Side chains at the interface of a minibinder and an N-acetyltransferase

The target, a GCN5-related N-acetyltransferase from Ahrensiaceae: MSVVVRRAHGTEVADARDLTNRSWLSTYPALIGQAETEEIITTRHSADVFREQAARIQDRFLVALQGEKVVGHLYAFQKDGMYVDRLHVDPQMKGLGIGKALLGNLEQQLFPDSRIWLDVLRGNDDAIRFYETVGYTRDGETDACGGLAGISAIIFDKTVG

The starting minibinder, 63 residues long: MKIKLNEPMTPEEEAEAERITQAVLEEQKRRGISDETRERYSRRMGKLSLPDLEQFAREFYGQ

Predicted complex (target, then binder):
């Protein structure tokens, strides 16, 4: 079984959105509540937002594909280094190296010595362990984003070689 | 699970990738970038698909 990572095309953008929403529903109800999770999905993950992001050639809008099926997605853009806004793997396919492959593909595209960074909500222990396992280090904390009052986020970063 | 990073290139694509790579490396040399750093760029560019290499070069020239 093989997985290909590349920039999304055509209908893969909508599939990335669907995957993102499924990944959110799998993870964030335990962290911020079901109603808050659904509100964010409804208001921040519109099809227009995803299409606009995919069209921005300076941004990185990647999919991981098993055959034609989108099984992973990464979105990143320049914000004081390469900021990873989303990294999602099909909940039924976690633990197979797909997230590492998405990050590795992003890292390959960047100049040597570039900074990649992201934030993880403090209670998302699986994500915290994942980023530590793939070589990211903690570089601070910030207020929770997306209207998540009272929950801090951990900033992780890595300098590409 | 196997991760495929790049599709095979045609001979025309390979020639274009080589041209793009050498142009970046020559410009780096003109800018005084060290041999060590240029080797790191060469290794990075050598792993990229042609579309990714084209984007890499555009970003390099946009600095």
């Amino acid at each position: 079984m093989s997985v290909v990572v590349r920039r999304a095309h055509g209908t893969e953008v909508a599939d990335a959105r669907d995957l993102t929403n499924r990944s959110w529903l799998s993870t964030y109800p335990a962290l911020i509540g079901q109603a808050e999770t659904e509100e964010i999905i409804t208001t921040r993950h519109s099809a227009d937002v995803f299409r606009e992001q995919a069209a921005r050639i300076q941004d990185r809008f990647l999919v991981a594909l098993q055959g034609e099926k989108v099984v992973g997605h990464l979105y990143a853009f320049q914000k004081d280094g390469m900021y990873v806004d989303r990294l999602h793997v099909d909940p039924q396919m976690k633990g197979l190296g797909i997230g590492k492959a998405l990050l590795g593909n992003l890292e390959q595209q960047l100049f040597p010595d570039s900074r990649i960074w992201l934030d993880v909500l403090r209670g998302n222990d699986d994500a915290i362990r994942f980023y530590e396992t793939v070589g990211y280090t903690r570089d601070g904390e910030t207020d929770a984003c997306g209207g998540l009052a009272g929950i801090s986020a951990i900033i992780f970063d890595k300098t590409v070689g | 699970m196997k991760i495929k990073l790049n599709e095979p290139m045609t001979p025309e694509e390979e020639a274009e990738a080589e041209r793009i790579t050498q142009a970046v490396l020559e410009e780096q040399k003109r800018r005084g970038i060290s041999d060590e750093t240029r080797e790191r760029y060469s290794r990075r560019m050598g792993k990229l698909s042609l579309p990714d290499l084209e984007q890499f070069a555009r970003e390099f020239y946009g600095q």

The site had two parts. In one, the binder's N-terminal strand paired with the target strand around V3, with binder M1 and I3 covering a nonpolar patch formed by target V3, L96, I98 and A101. In the other, the binder's second and third helices gathered around target Q108, Q109, F111 and P112, flanked by salt bridges to target R60 and D113.

All structures were predicted, and the binding outcomes were computed from them rather than measured. Each step mutated the parent, meaning the best binder so far, and was compared with it.

Step 1, Y41R/R44K/D52I/F56H, greatly reduced predicted binding. In the parent's helices, Y41 and F56 lay against target F111, D52 touched target Q109, and R44 hydrogen-bonded to the target backbone. The variant had no reliable placement. Trading aromatic rings for more polar groups may have spoiled the packing around F111, but no mutation was isolated.

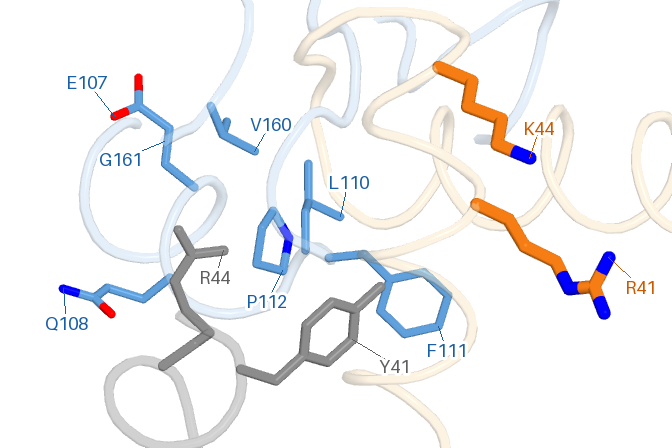
Binder R44K and Y41R overlaid on the parent's pose near target Q108, F111 and P112, with old side chains gray, new ones orange and target residues blue. Only one of the repeated predictions is pictured each time, with dashes for its possible hydrogen bonds; a bond that most other predictions lack is treated as absent in the text.

Step 2, P51E, was predicted to be strongly harmful. Binder P51, in the third helix, had no consistent contact with the target, yet the glutamate variant could not be docked with confidence. The contacts did not explain this result.

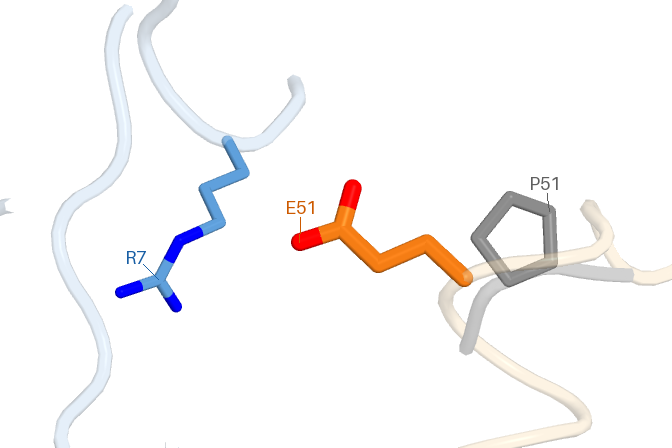
Binder P51E on the parent's pose, with target R7.

In step 3, L53A underperformed badly in silico. Binder L53, also in the third helix, likewise lacked a steady target partner, and with alanine the binding mode became uncertain. Leucines often hold helices together, so the damage may have been to the binder's own core.

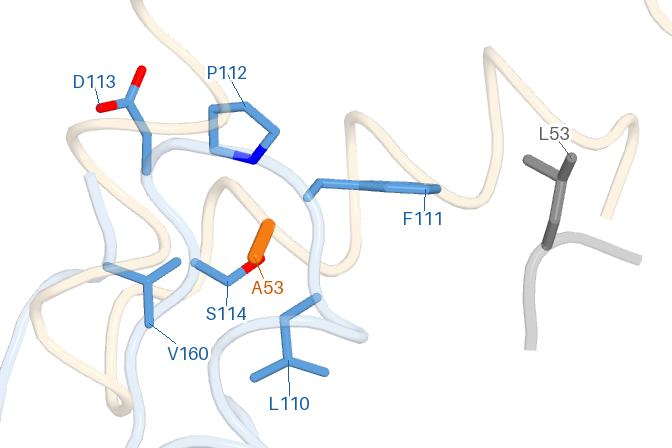
Binder L53A on the parent's pose, with target L110, F111 and P112.

Step 4, M1L/K2T/L48Q/F56Y, was predicted to be highly deleterious. Binder M1 had covered target V3, L96 and I98, while binder K2 supplied backbone pairing. Binder L48 had rested on target Q108, and binder F56 on target Q109 and F111. No convincing complex emerged, and the cause could have lain in either part of the site.

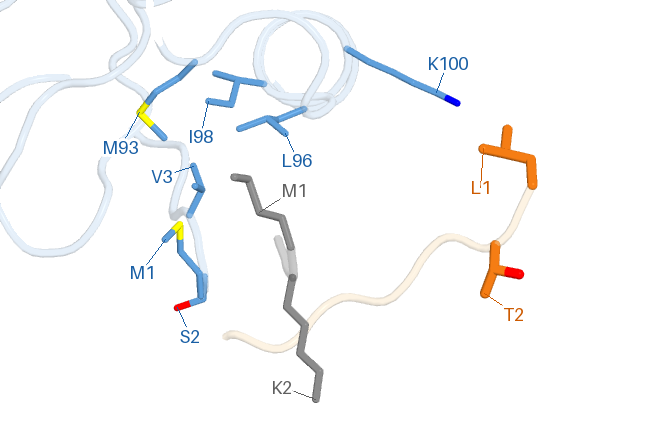
Binder M1L and K2T on the parent's pose, near target V3, L96 and I98.

With R44N in step 5, predicted binding was sharply reduced. From the second helix, binder R44 had lain along target Q108 and hydrogen-bonded to the backbone of target E107, L110 and G161. Asparagine is much shorter and uncharged, which may be why the variant found no settled position.

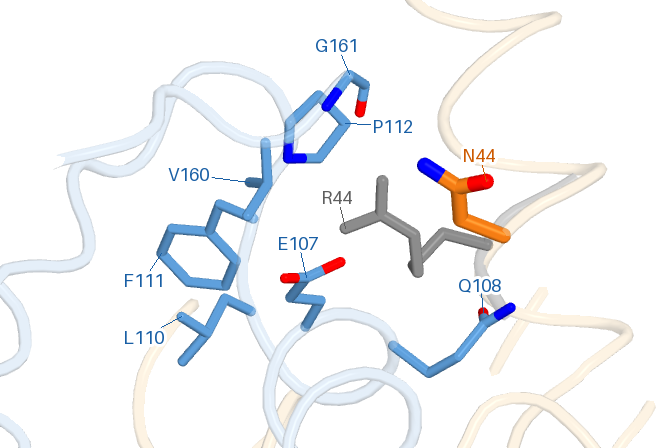
Binder R44N on the parent's pose, near target E107, L110 and G161.

Step 6, K4R, improved predicted binding. Binder K4 had paired through its backbone with target V3 and leaned on target V4. Arginine kept both contacts and extended the pairing to target V5. Nearby, binder I3 gained packing against target G97 and I98, and binder L5 against target A101. Since the charge was unchanged and the new bonding involved the backbone, arginine probably helped by seating the whole strand better. This variant became the parent.

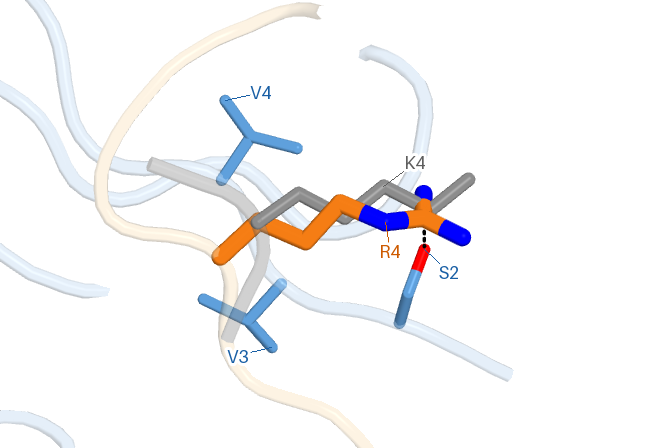
Binder K4R with target S2, V3 and V4.

In step 7, I3E was predicted to be severely deleterious. Binder I3 had pointed from the strand into the patch of target V3, G97 and I98. Burying a carboxylate among nonpolar groups is costly, a likely reason that no dependable complex was modelled.

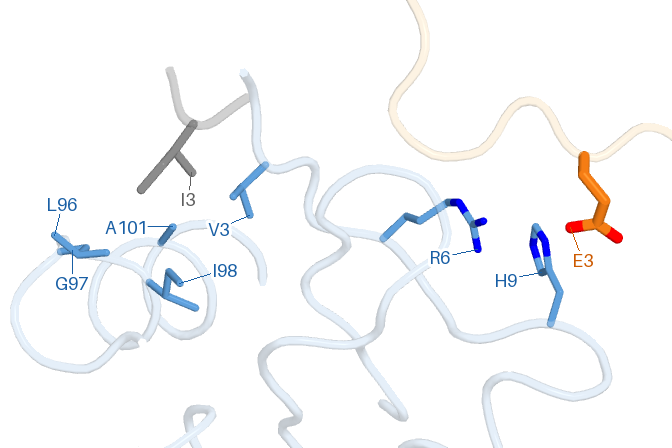
Binder I3E on the parent's pose, near target V3, G97 and I98.

Step 8, M1Y/N6A/E7L/L48A, underperformed by a wide margin in silico. Binder M1 had touched target V3 and L96, whereas binder N6 only grazed the surface. E7L removed the charge that paired with target R6, and L48A shortened a side chain lying on target Q108 and Q109. Any of these could have left the variant without a clear binding mode.

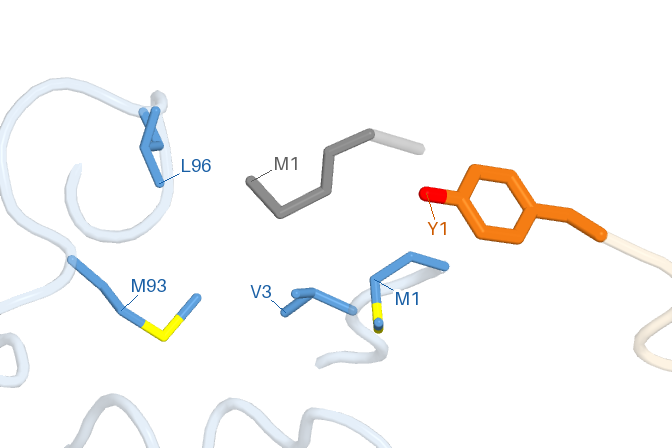
Binder M1Y on the parent's pose, near target V3, M93 and L96.

L5I/Y41Q/D52F/Q63N, in step 9, left predicted binding much reduced. The parent's L5 had met target A101 and N105, its D52 target Q109, and its Y41 and Q63 target F111. The variant could not be placed reliably. Losing the tyrosine ring was one plausible cause among several.

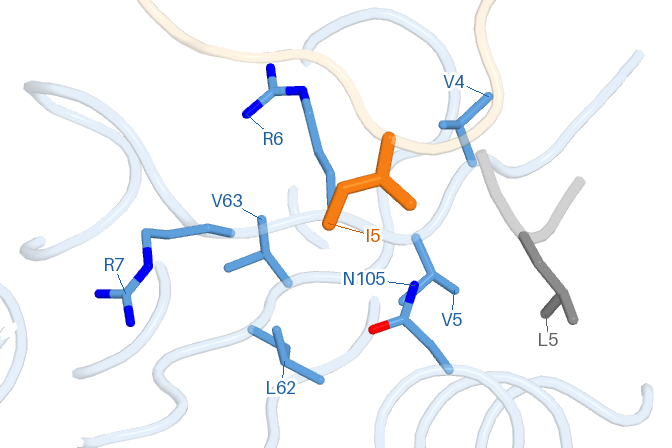
Binder L5I on the parent's pose, near target V4, V5 and N105.

Step 10, Y41P, was predicted to be very harmful. It removed the ring that covered target F111 and P112, and no trustworthy pose remained. Proline also lacks the backbone NH needed within a helix, so it may have distorted the binder's second helix.

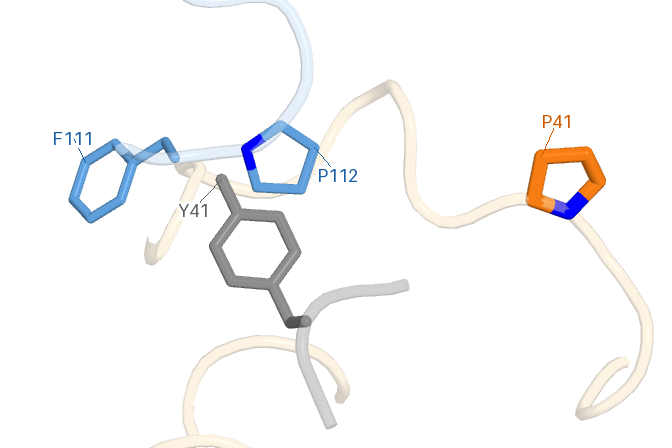
Binder Y41P on the parent's pose, with target F111 and P112.

In step 11, K2E/L5A/E59R/F60E greatly reduced predicted binding. Binder E59 had formed a salt bridge with target R60, which arginine would be expected to repel, and F60E put a charge where a ring had met target F111. In the strand, K2E reversed a charge beside target S2, and L5A trimmed the side chain on target A101. The complex became uncertain, and these effects could not be separated.

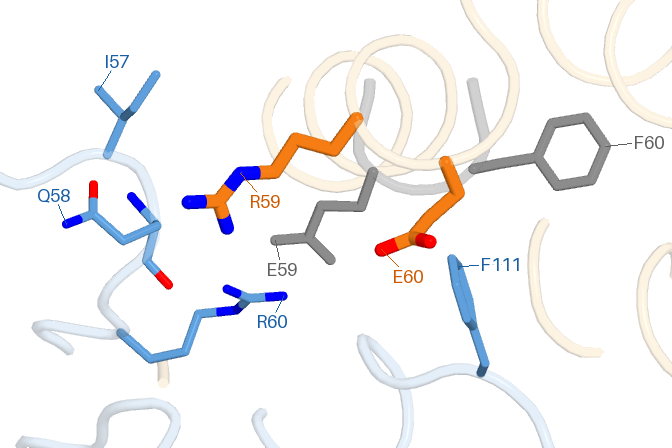
Binder E59R and F60E on the parent's pose, near target R60 and F111.

Step 12, L5I/N6Q/D52Y/F60K, heavily underperformed the parent in silico. L5I and N6Q altered the segment near target N105, D52Y added bulk at target Q109, and F60K replaced an aromatic neighbour of target F111 with a charge. That charge seemed a poor match for a phenyl ring, but could not alone be blamed for the ill-defined docking.

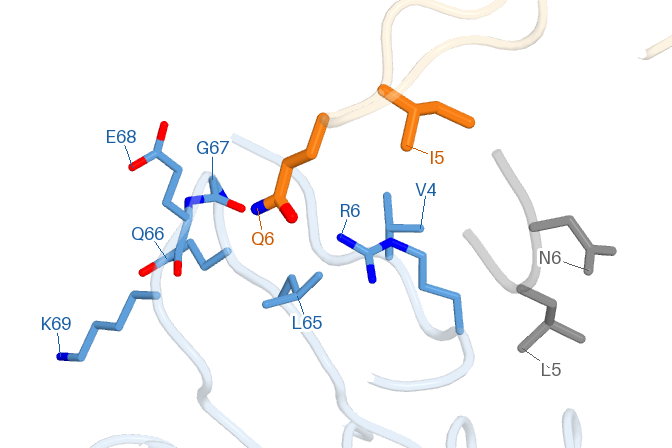
Binder L5I and N6Q on the parent's pose, near target V4, R6 and Q66.

R40H, in step 13, was predicted to be strongly deleterious. Binder R40 had reached from the second helix across target P112 to form a salt bridge with target D113. Histidine, shorter and mostly neutral, probably could not keep that pairing, and the variant had no secure placement.

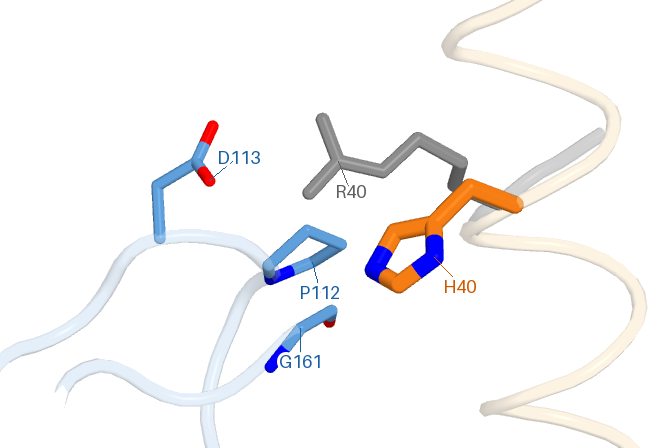
Binder R40H on the parent's pose, near target P112 and D113.

With I3M/E7L/R44M/Q55M in step 14, predicted binding was steeply reduced. E7L removed the partner of target R6, and R44M removed the hydrogen-bond donors facing target L110 and G161. I3M reshaped the side chain on target V3, while binder Q55 had only brushed the target. No credible pose emerged, perhaps because of the polar losses.

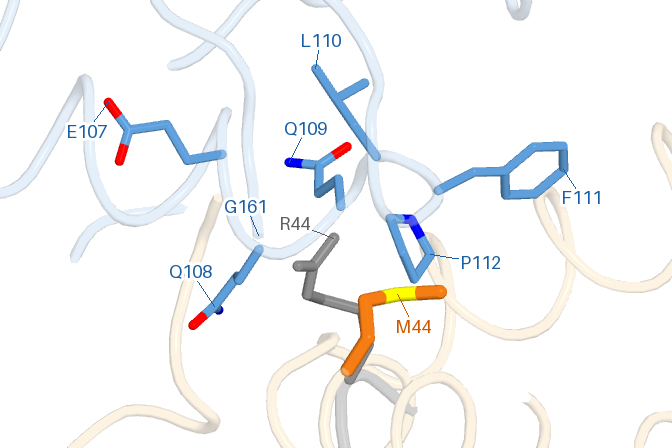
Binder R44M on the parent's pose, near target Q108, L110 and G161.

Step 15, M1N/I3V/R44I/Q63M, was predicted to be highly harmful. M1N and I3V offered less nonpolar surface to target V3, R44I could make no side-chain hydrogen bonds, and Q63M altered a neighbour of target F111. The variant's position was unresolved, as was each mutation's share in the result.

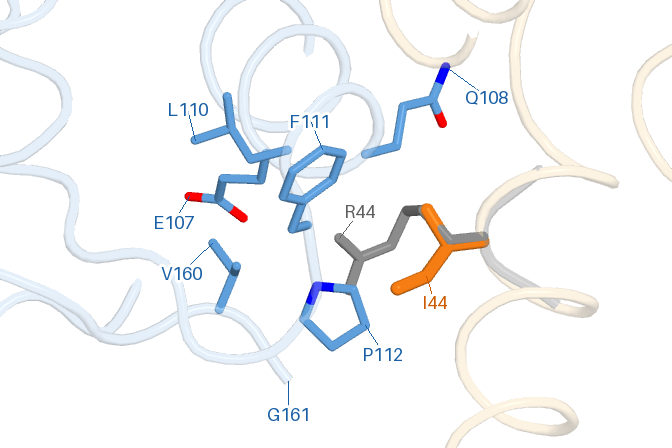
Binder R44I on the parent's pose, near target Q108, L110 and G161.

In step 16, R44Q underperformed greatly in silico. The variant still docked: binder Q44 lay against target Q108 and hydrogen-bonded to the backbone of target E107, Q108 and L110, while binder L5 gained packing against target N105. Missing were the positive charge and the bond to target G161, at the chain's C-terminus. Arginine's reach and charge therefore seemed to matter beyond hydrogen bonding alone, consistent with the asparagine result.

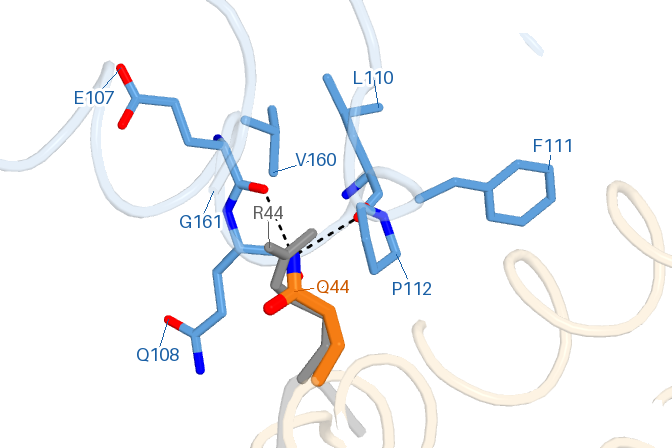
Binder R44Q with target E107, Q108, L110 and G161.

Step 17, L5Q/E26A/S42K/P51E, greatly improved predicted binding. Binder L5 had rested on target A101, with a backbone hydrogen bond to target N105. Glutamine, whose amide both donates and accepts, bonded to the backbone of A101 and to N105, and also lay against N105. Binder E51 formed a salt bridge with target R7 and a hydrogen bond with target H9, where proline had made no lasting contact. Binder positions 26 and 42 had no steady partners before or after. Elsewhere, binder N6 gained backbone pairing with target V5 and binder D52 a salt bridge with target R7, while binder E7 lost its bridge to target R6.

No single mutation could be credited. P51E alone had been predicted to be strongly harmful in step 2, so its effect apparently depended on K4R or the accompanying mutations. All four were carried into the new parent.

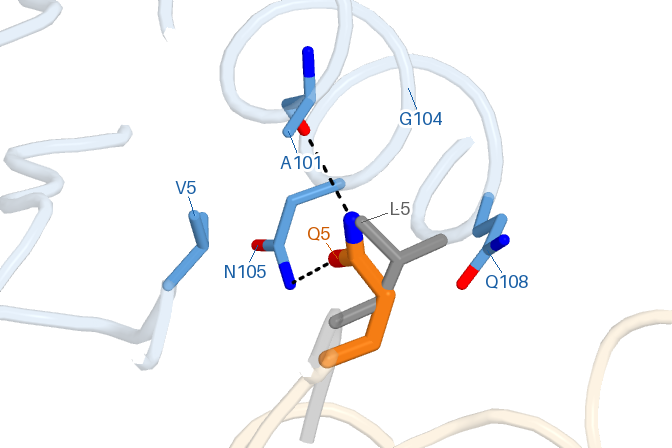
Binder L5Q with target V5, A101 and N105.

Step 18, Q55E, was predicted to be severely harmful. Binder Q55, in the third helix, had rested against target I57, and the variant could not be confidently positioned. Glutamate has nearly the same shape, so charge was the likely cause, whether beside the nonpolar isoleucine or among the binder's acidic E51, D52 and E59.

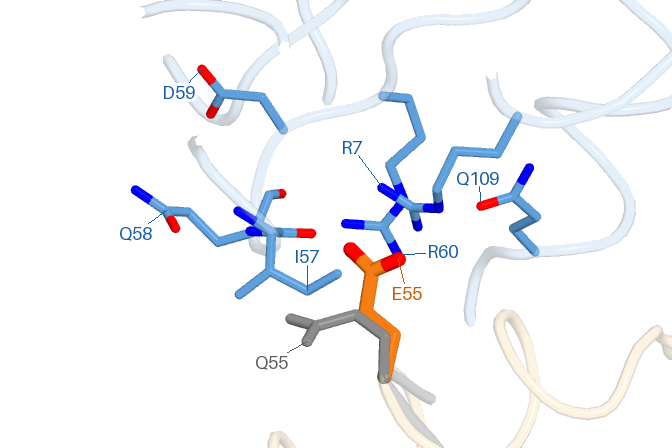
Binder Q55E on the parent's pose, near target R7, I57 and R60.

The best design came from step 17, carried K4R/L5Q/E26A/S42K/P51E, and far outperformed the starting binder in silico: MKIRQNEPMTPEEEAEAERITQAVLAEQKRRGISDETRERYKRRMGKLSLEDLEQFAREFYGQ

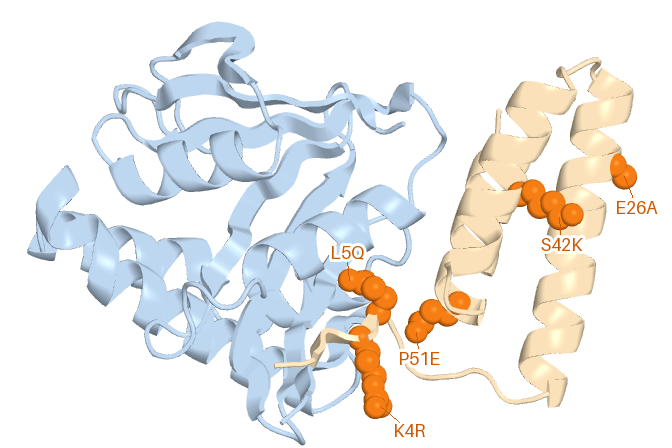
The whole final complex, with the target pale blue, the binder pale orange and side chains that differ from the start as orange spheres.

Overall, the predictions favored a binder strand paired with target V3 through V5, with a nonpolar side chain at binder position 3 and arginine at 4. In the helices, they favored long, positive side chains at 40, for target D113, and at 44, for the backbone of target L110 and G161. The best design also kept aromatic Y41, F56 and F60 around target F111, and its acidic E59 opposite target R60, although the evidence there came mostly from combined mutations. Binder Q5, facing target N105, and binder E51, facing target R7 and H9, were favored only as part of a set. The predictions disfavored a negative charge at binder position 3 or 55, proline at 41, alanine in place of L53, and every replacement tried for R40 or R44.